Reshaping a minibinder against a plant phosphotransfer protein

The starting design is a 63-residue helical minibinder that lays its first helix across the target, a histidine-containing phosphotransfer protein from the rose family, Rosaceae. All structures and binding effects described here come from a prediction model, with no laboratory test behind them.

Target: MAGKDLNQKLNELISSLQDQGILDDYFDELKGLQDEQSPQFVTNTITIYLGGADDTIAELTKNLSEPAVNYPRVTYLADKLKGSSMSIGGARMADVCAELCEASEANKREACLALFGGVNREYSILQESLNKIAQLEQAIHDNKD

Starting binder: MPSREEILEGVLRMIENQLEGKDLEEIEEAEEEFEELLPPIMTEDLREKFKEIVEEKAEERKQ

Modelled complex:
Amino acid sequence: MAGKDLNQKLNELISSLQDQGILDDYFDELKGLQDEQSPQFVTNTITIYLGGADDTIAELTKNLSEPAVNYPRVTYLADKLKGSSMSIGGARMADVCAELCEASEANKREACLALFGGVNREYSILQESLNKIAQLEQAIHDNKD
Amino acid sequence: MPSREEILEGVLRMIENQLEGKDLEEIEEAEEEFEELLPPIMTEDLREKFKEIVEEKAEERKQ
């Protein structure tokens, strides 16, 4: 029979992600802007975030694979990803980006490589989490018509 | 607690960051896509900032 409604599933997912620190309270405020005039705001913001983050991580991968690391570029990219992650409420992701940024500012090659592993792990978690939210948001939107 | 304005400015910064890696044709395509994604309740000031960002990035590519 019918289980939990889609809104209950979404709220439980968001609460679980916040309990794990994957999302913080910023995400609640971001979702609060979604209304009848902007019914796809959460989904659209997730789409924008993931598109930019994918590109940034690809460039970080390229730069950190070079024999000589371009530390100013890595610092810039890590700081950019930190800011975007804060703006989607991705607290754990933002924290690991900040650590990479600091290691890059210090020209610590091995630390950057290790921390970039952490960036990739946290991004995989955040990306999966945001995609699940977007799927539920889309299902909720599709059912209101 | 972030204000509505601060949240929307964060979205604009995400968009600006995405344009950094794009050429002129890609910027023109992205402008149309991002305009469809922007909330209709975004203030006129923020929409003007969006247009300024796009124009600046496009102008950089023409040189």
């Amino acid at each position: 029979m019918a289980g939990k409604d889609l809104n209950q599933k979404l709220n439980e997912l968001i609460s679980s992600l916040q309990d794990q620190g994957i999302l913080d309270d910023y995400f609640d405020e971001l979702k609060g802007l979604q209304d009848e005039q902007s019914p796809q705001f959460v989904t659209n913001t997730i789409t924008i975030y993931l598109g930019g983050a994918d590109d940034t991580i690809a460039e970080l991968t390229k730069n950190l694979s070079e024999p000589a690391v371009n530390y100013p570029r890595v610092t810039y990219l890590a700081d950019k990803l930190k800011g975007s992650s804060m703006s989607i409420g991705g607290a754990r992701m933002a924290d690991v980006c900040a650590e990479l940024c600091e290691a890059s500012e210090a020209n610590k090659r091995e630390a950057c490589l290790a921390l970039f592993g952490g960036v990739n792990r946290e991004y995989s978690i955040l990306q999966e989490s945001l995609n699940k939210i977007a799927q539920l948001e889309q299902a909720i939107h599709d059912n209101k018509d | 607690m972030p204000s509505r304005e601060e949240i929307l400015e964060g979205v604009l910064r995400m968009i600006e960051n995405q344009l950094e890696g794009k050429d002129l044709e890609e910027i023109e395509e992205a402008e149309e896509e991002f305009e469809e994604l922007l909330p209709p309740i975004m203030t006129e000031d923020l929409r003007e900032k969006f247009k300024e960002i796009v124009e600046e990035k496009a102008e950089e590519r023409k040189q």

Early in that helix, the binder's Ile7 and Leu8 cover a hydrophobic patch formed by the target's Tyr26, Leu30, Leu33 and Phe41. Further along, binder Met14 nestles among target Thr45, Ile48, Tyr49, Ser87 and Ile88. The second helix leans on target Asn44 and Ile48, and the following loop reaches target Gln37, Ser38 and Phe41. Each new design is built from, and compared with, the best so far: the working design.

1. The first design combines E6D, Q18K and E20R. Binder Glu6 grazes target Tyr26, Gln18 hydrogen-bonds to the backbone of target Ile48, and Glu20 brushes target Tyr76 and Lys80. The set is predicted to be severely damaging. No reliable binding arrangement emerges, so any explanation is tentative, but added positive charge near target Lys80 may be unwelcome.

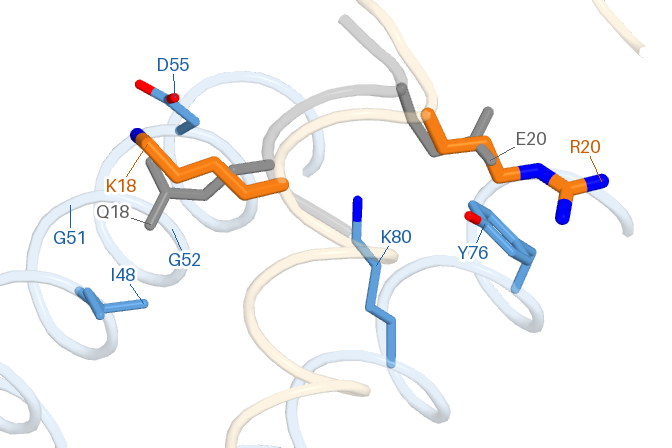
Q18K and E20R near target Ile48, Asp55, Tyr76 and Lys80, with old side chains gray, new ones orange and target residues blue. In every panel, a dashed line is a polar contact in that particular model; only those that persist from model to model count as bonds in the text.

2. F34W and L37N alter two binder residues that rest on target Ile48; Leu37 also touches target Asn44 and hydrogen-bonds to it through the backbone. This design underperforms in silico. Trp34 reaches both target residues, but Asn37 makes only glancing contacts, and binder Gln18 loses its hydrogen bond. A short polar side chain probably covers Ile48 less well than leucine.

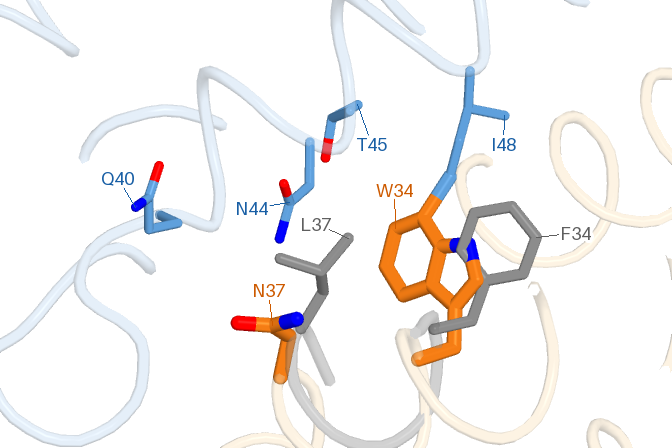
L37N and F34W near target Asn44 and Ile48, with the old binder overlaid on the new pose.

3. Next come I7V, I15F and V54I. Binder Ile7 spans target Tyr26, Glu29, Leu30 and Leu33, Ile15 meets target Ile48, and Val54 has no consistent partner. Together the mutations are predicted to be damaging. The shorter Val7 lets go of Glu29, while Phe15 only skims Ile48, suggesting a looser fit despite the similar hydrophobic chemistry.

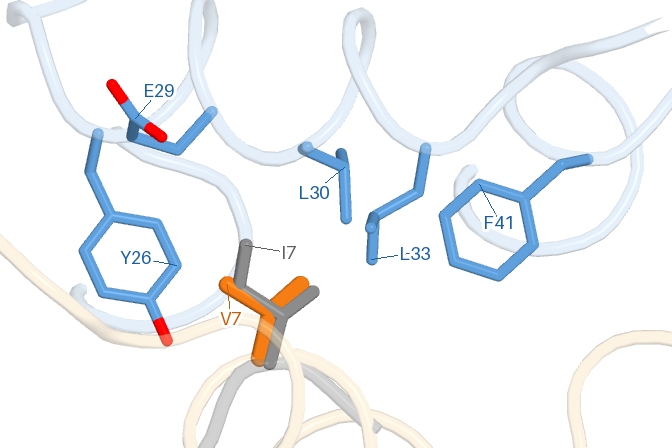
I7V beside target Tyr26, Glu29, Leu30, Leu33 and Phe41.

4. E36P and L37F replace a glutamate that brushes target Asn44 and the leucine lying on target Asn44 and Ile48. The pair underperforms in silico. Phe37 keeps both partners but lacks the backbone hydrogen bond, and binder Phe34 slips off Ile48. Proline, which cannot donate a backbone hydrogen bond, may distort the helix, or the new ring may crowd its neighbor.

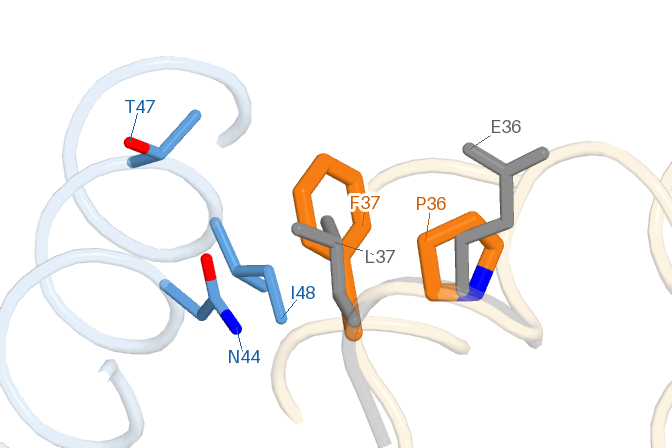
L37F and E36P beside target Asn44, Thr47 and Ile48.

5. This design carries I15V, E20K and P40I. Binder Ile15 touches target Ile48, Glu20 lies near target Tyr76 and Lys80, and Pro40 sits against target Gln37 and Ser38. The predicted damage is large. Val15 holds its contact, but Ile40 shifts to target Gln40 and binder Leu37 loses Ile48. Removing proline may relax the loop, while Lys20 brings positive charge toward a basic region.

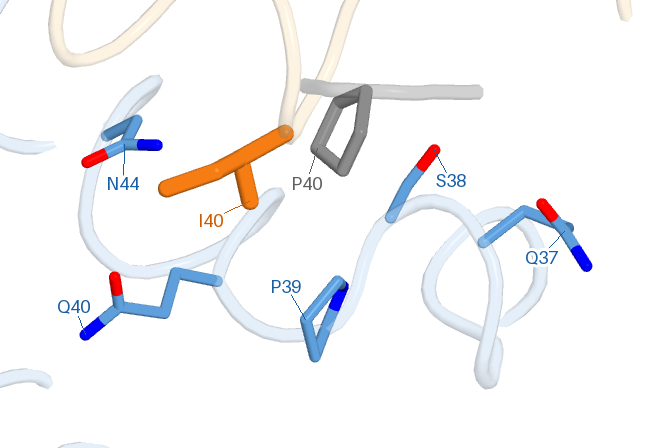
P40I near target Gln37, Ser38 and Gln40, with the old binder overlaid on the new pose.

6. L8A, I15L and L37A change the binder's contacts with target Leu33 and Phe41 (from Leu8), Ile48 (from Ile15), and Asn44 and Ile48 (from Leu37). In silico, the result underperforms badly. Leu15 still reaches Ile48, but Ala8 has no lasting contact and Ala37 scarcely meets Asn44. The alanines likely leave too much hydrophobic surface uncovered.

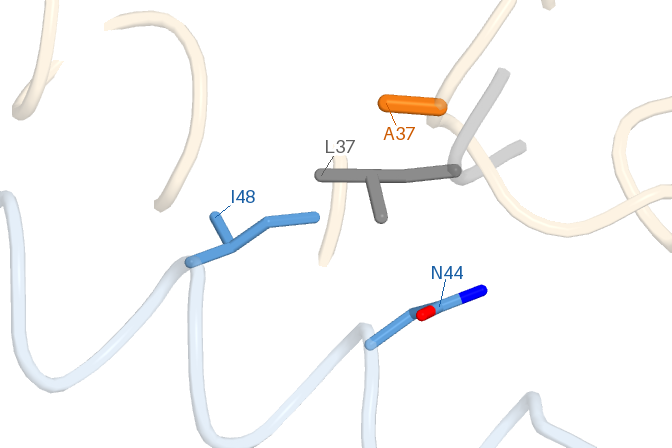
L37A beside target Asn44 and Ile48.

7. R4K, R13I and Q18A arrive together. Binder Arg4 lies on target Leu33, Arg13 has no regular partner, and Gln18 hydrogen-bonds to target Ile48 while touching Gly51 and Gly52. The combination is predicted to be advantageous and becomes the working design. Lys4 keeps Leu33, Ile13 settles on target Ser84, and Ala18 makes only light contact. Binder Glu16 and Glu20 gain salt bridges to target Lys80 and Arg73 respectively, and binder Asn17 hydrogen-bonds to target Thr56. Shedding long polar side chains may let the helix seat better, though no single mutation can claim the gain.

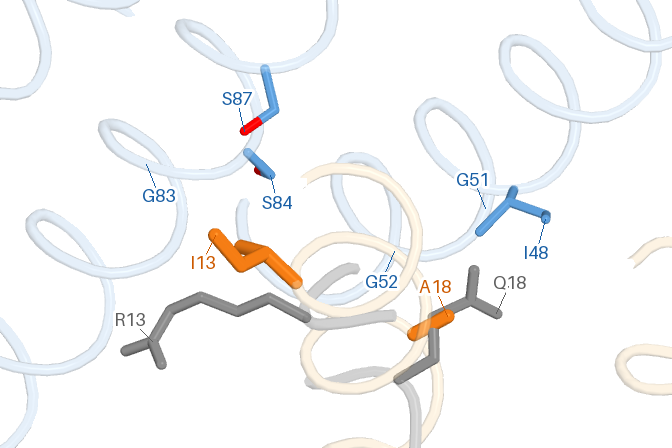
Q18A and R13I near target Ile48, Gly52, Ser84 and Ser87.

8. K4R and I13R restore the arginines at positions now touching target Leu33 and Ser84, while P39N replaces a proline resting on target Phe41. The design underperforms in silico. Arg4 retains Leu33, but neither Arg13 nor Asn39 finds a stable partner, and binder Asn17 loses its bond to target Thr56. Both 13 and 39 seem to favor compact nonpolar residues.

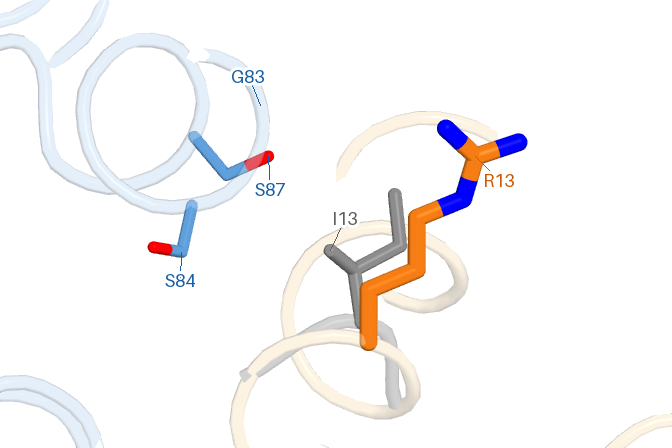
I13R beside target Gly83, Ser84 and Ser87.

9. P2Y, I15Y and N17K follow. Binder Pro2 contacts target Tyr26 and Glu29, Ile15 contacts target Ile48, and Asn17 touches target Lys80 and bonds to Thr56. These mutations are predicted to be highly damaging. The model cannot place the binder with confidence; bulky tyrosines and a lysine next to Lys80 are plausible but unconfirmed causes.

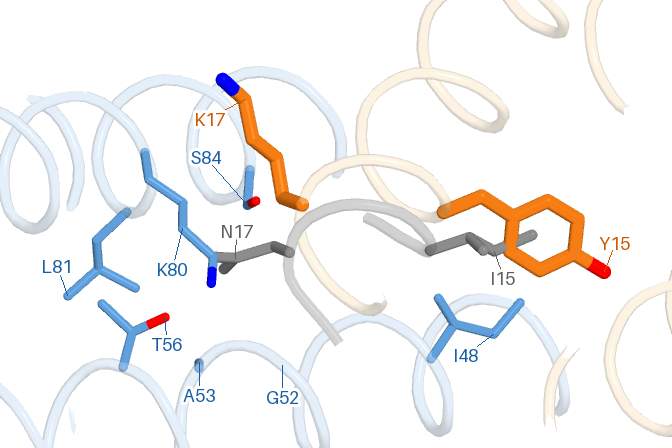
N17K and I15Y near target Ile48, Thr56, Lys80 and Leu81.

10. E16K reverses the charge that pairs with target Lys80, and I41E replaces a loop residue lying on target Leu33. This pair underperforms by a wide margin in silico. Lys16 forms no lasting contact, and Glu41 ends up near the negative target Asp35. Losing a salt bridge while trading a hydrophobic contact for repulsion probably explains the drop.

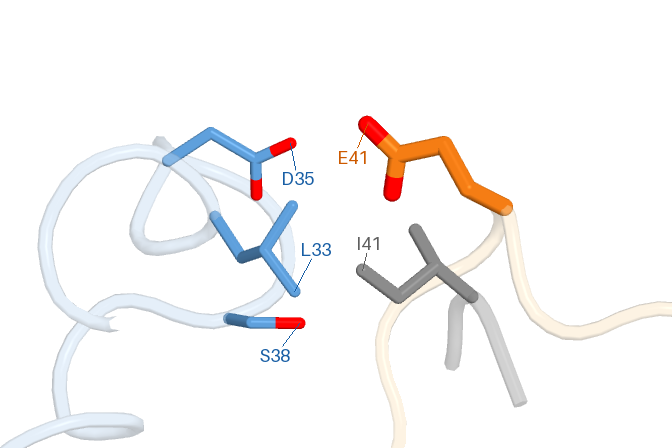
I41E near target Leu33, Asp35 and Ser38.

11. M1S shortens the residue touching target Glu29, and L37E puts a charge where leucine meets target Asn44 and Ile48. The predicted effect is damaging. Ser1 hardly reaches Glu29, Glu37 keeps only Asn44, and binder Ile7 loses target Tyr26. A carboxylate is likely a poor neighbor for Ile48, though the loosened N-terminus may also matter.

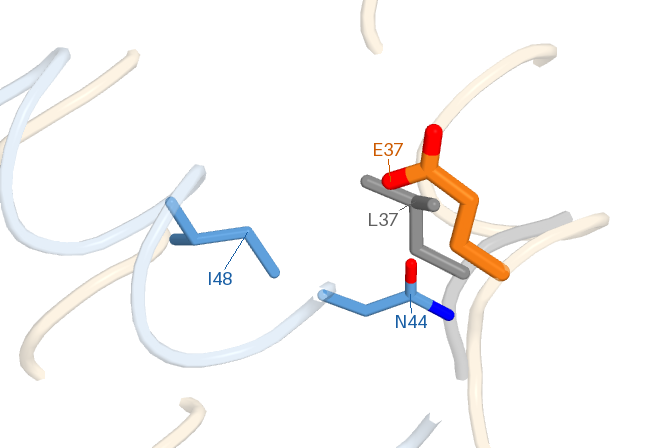
L37E beside target Asn44 and Ile48.

12. V11N, I13K and A18E all lie along the first helix. Binder Val11 touches target Phe41, Ile13 touches target Ser84, and Ala18 sits lightly by target Ile48, Gly52 and Asp55. The design underperforms heavily in silico. Asn11 hydrogen-bonds to target Thr45, but Lys13 disengages, Glu18 approaches the like-charged Asp55, and binder Met14 loses Thr45 and Ile88. The new bond apparently cannot offset repulsion and lost packing.

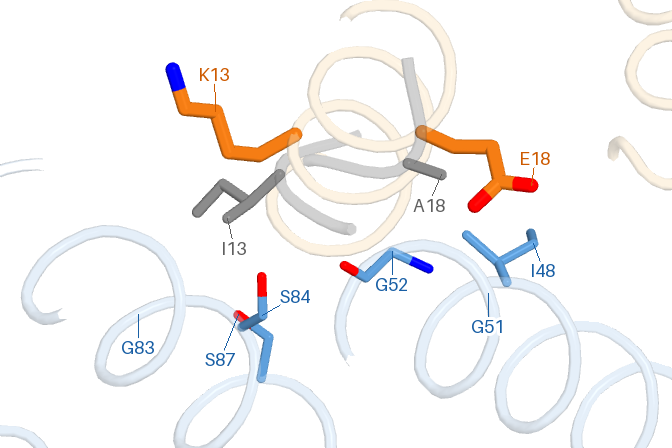
A18E and I13K near target Gly51, Gly52 and Ser84.

13. L8W, F34Y and I41H introduce different rings. Binder Leu8 contacts target Leu33 and Phe41, Phe34 contacts target Ile48, and Ile41 contacts target Leu33. The trio is predicted to be damaging. Trp8 and Tyr34 keep their partners, but His41 leaves Leu33 and binder Leu37 loses Ile48. The extra bulk may displace neighbors without adding useful packing.

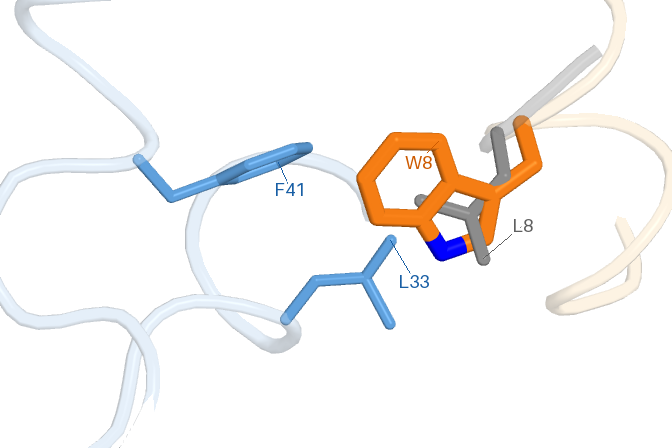
L8W beside target Leu33 and Phe41.

14. N17L removes the amide that bonds to target Thr56 and touches Lys80, while G21S adds a side chain at a loop position with no persistent contact. The pair outperforms in silico and is carried forward. Leu17 nestles against target Thr56, Lys80 and Leu81, and Ser21 hydrogen-bonds to target Asp55. Leucine probably suits the greasy surface offered by Leu81 and the lysine's carbon chain, while serine supplies a polar partner at the edge. Either or both could drive the gain.

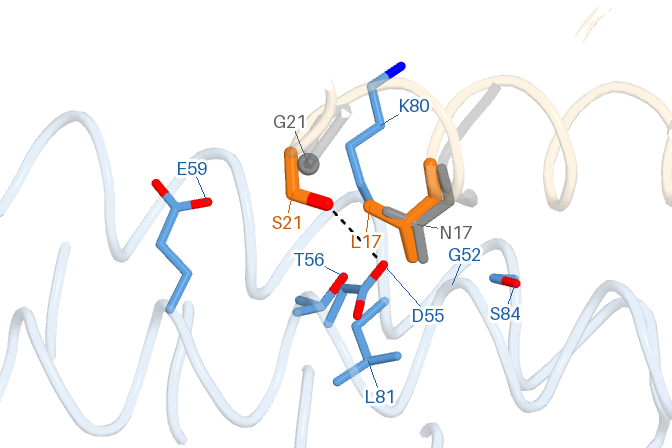
N17L and G21S near target Asp55, Thr56, Lys80 and Leu81.

15. M14I and L37Q come next. Binder Met14 sits among target Thr45, Tyr49, Ser87 and Ile88, and Leu37 lies on target Asn44 and Ile48. The mutations are predicted to be tolerated, with about the same result, so the working design stands. Ile14 gives up Thr45 but gains Ile48 and Ser84, whereas Gln37 keeps only Asn44. Ile14 may compensate for the lost cover on Ile48.

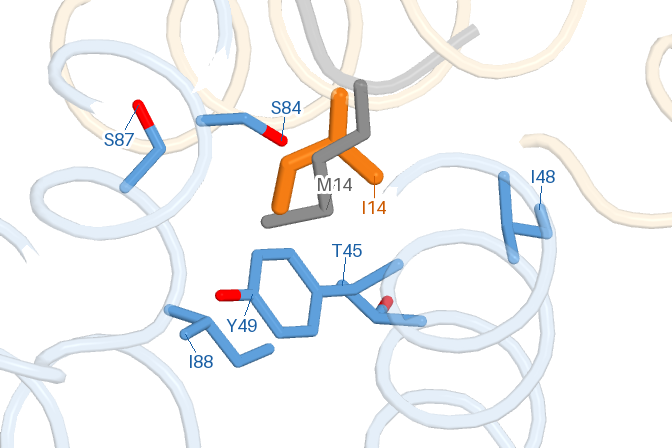
M14I among target Thr45, Ile48, Tyr49, Ser84, Ser87 and Ile88.

16. M14I and L37Q are applied to the same contacts again, now with I41L at the residue touching target Leu33. This design performs about as well as the working design in silico and is not adopted. Ile14 packs as before, Gln37 adds a backbone hydrogen bond to target Asn44, and Leu41 has no regular partner. Since only I41L separates this design from the previous one, its Leu33 contact looks dispensable here.

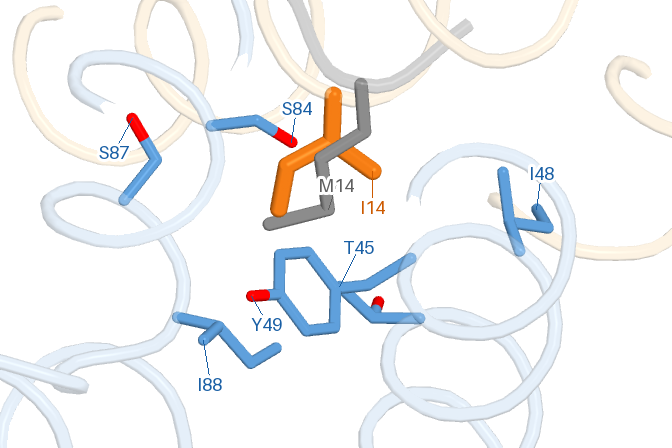
M14I with target Ile48, Tyr49, Ser84 and Ile88 around it.

17. V11I enlarges the residue on target Phe41, and E20R replaces a glutamate that now forms a salt bridge with target Arg73 and a hydrogen bond with Tyr76. The prediction is for severe damage. Arg20 pairs with target Glu59 but sits near the positive Arg73. Ile11 adds target Thr45, yet binder Leu8 and Ile15 lose their contacts. Repulsion, crowding or both may shift the helix.

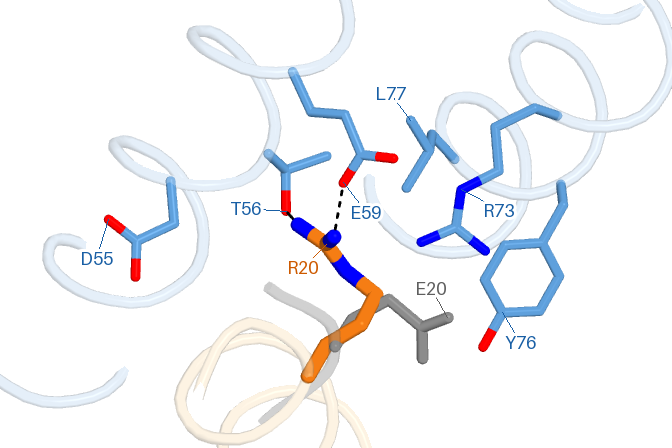
E20R near target Glu59, Arg73, Tyr76 and Leu77.

18. M1W and L8F place aromatic rings where binder Met1 touches target Glu29 and Leu8 touches target Leu33 and Phe41. The design underperforms in silico. Trp1 adds target Asp25 and Phe8 keeps both partners, while binder Ile41 moves from Leu33 to target Gln37. These small contact changes do not clearly explain the result.

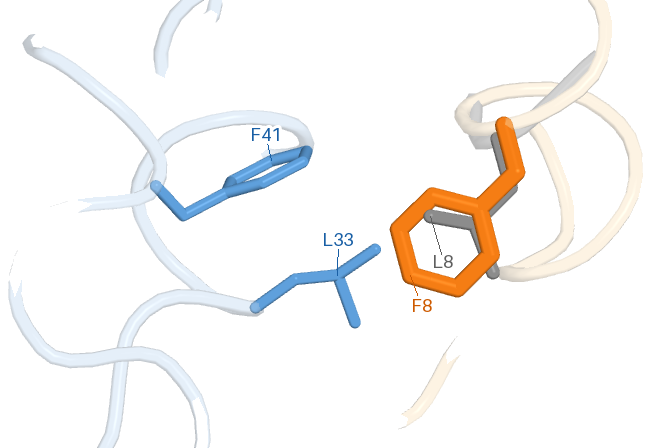
L8F beside target Leu33 and Phe41.

The best design overall is design 14, which carries R4K, R13I, N17L, Q18A and G21S. It far outperforms the starting design in silico, and its interface is predicted with confidence.

Final binder: MPSKEEILEGVLIMIELALESKDLEEIEEAEEEFEELLPPIMTEDLREKFKEIVEEKAEERKQ

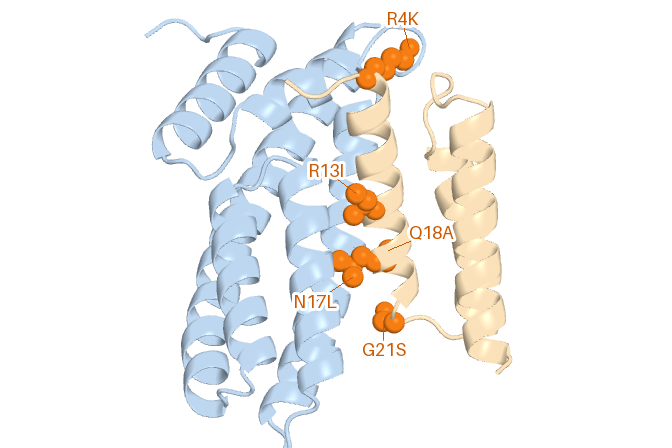
The final complex, with the target pale blue, the binder pale orange and side chains that differ from the start as orange spheres.

For this target, the predictions favor a first helix with a modestly sized hydrophobic face. Binder Ile7, Leu8 and Val11 cover the patch around target Leu33 and Phe41. Methionine or isoleucine at 14 fits by target Tyr49 and Ile88, Ile13 meets target Ser84, and Leu17 reaches target Leu81. Binder Ile15, Phe34 and Leu37 surround target Ile48, although glutamine at 37 is tolerated alongside Ile14. Prolines at 39 and 40 supply loop contacts.

At the polar end, the predictions favor a small residue at 18, serine at 21 for target Asp55, and glutamates at 16 and 20, near target Lys80 and Arg73. Binder Lys57 adds a hydrogen bond to target Tyr76. They disfavor positive charge at 13, 16 to 18 and 20, negative charge at 18, 37 and 41, and alanine or aromatic rings in place of Leu8 and Leu37. Because mutations were made in groups, these preferences remain inferences about each position.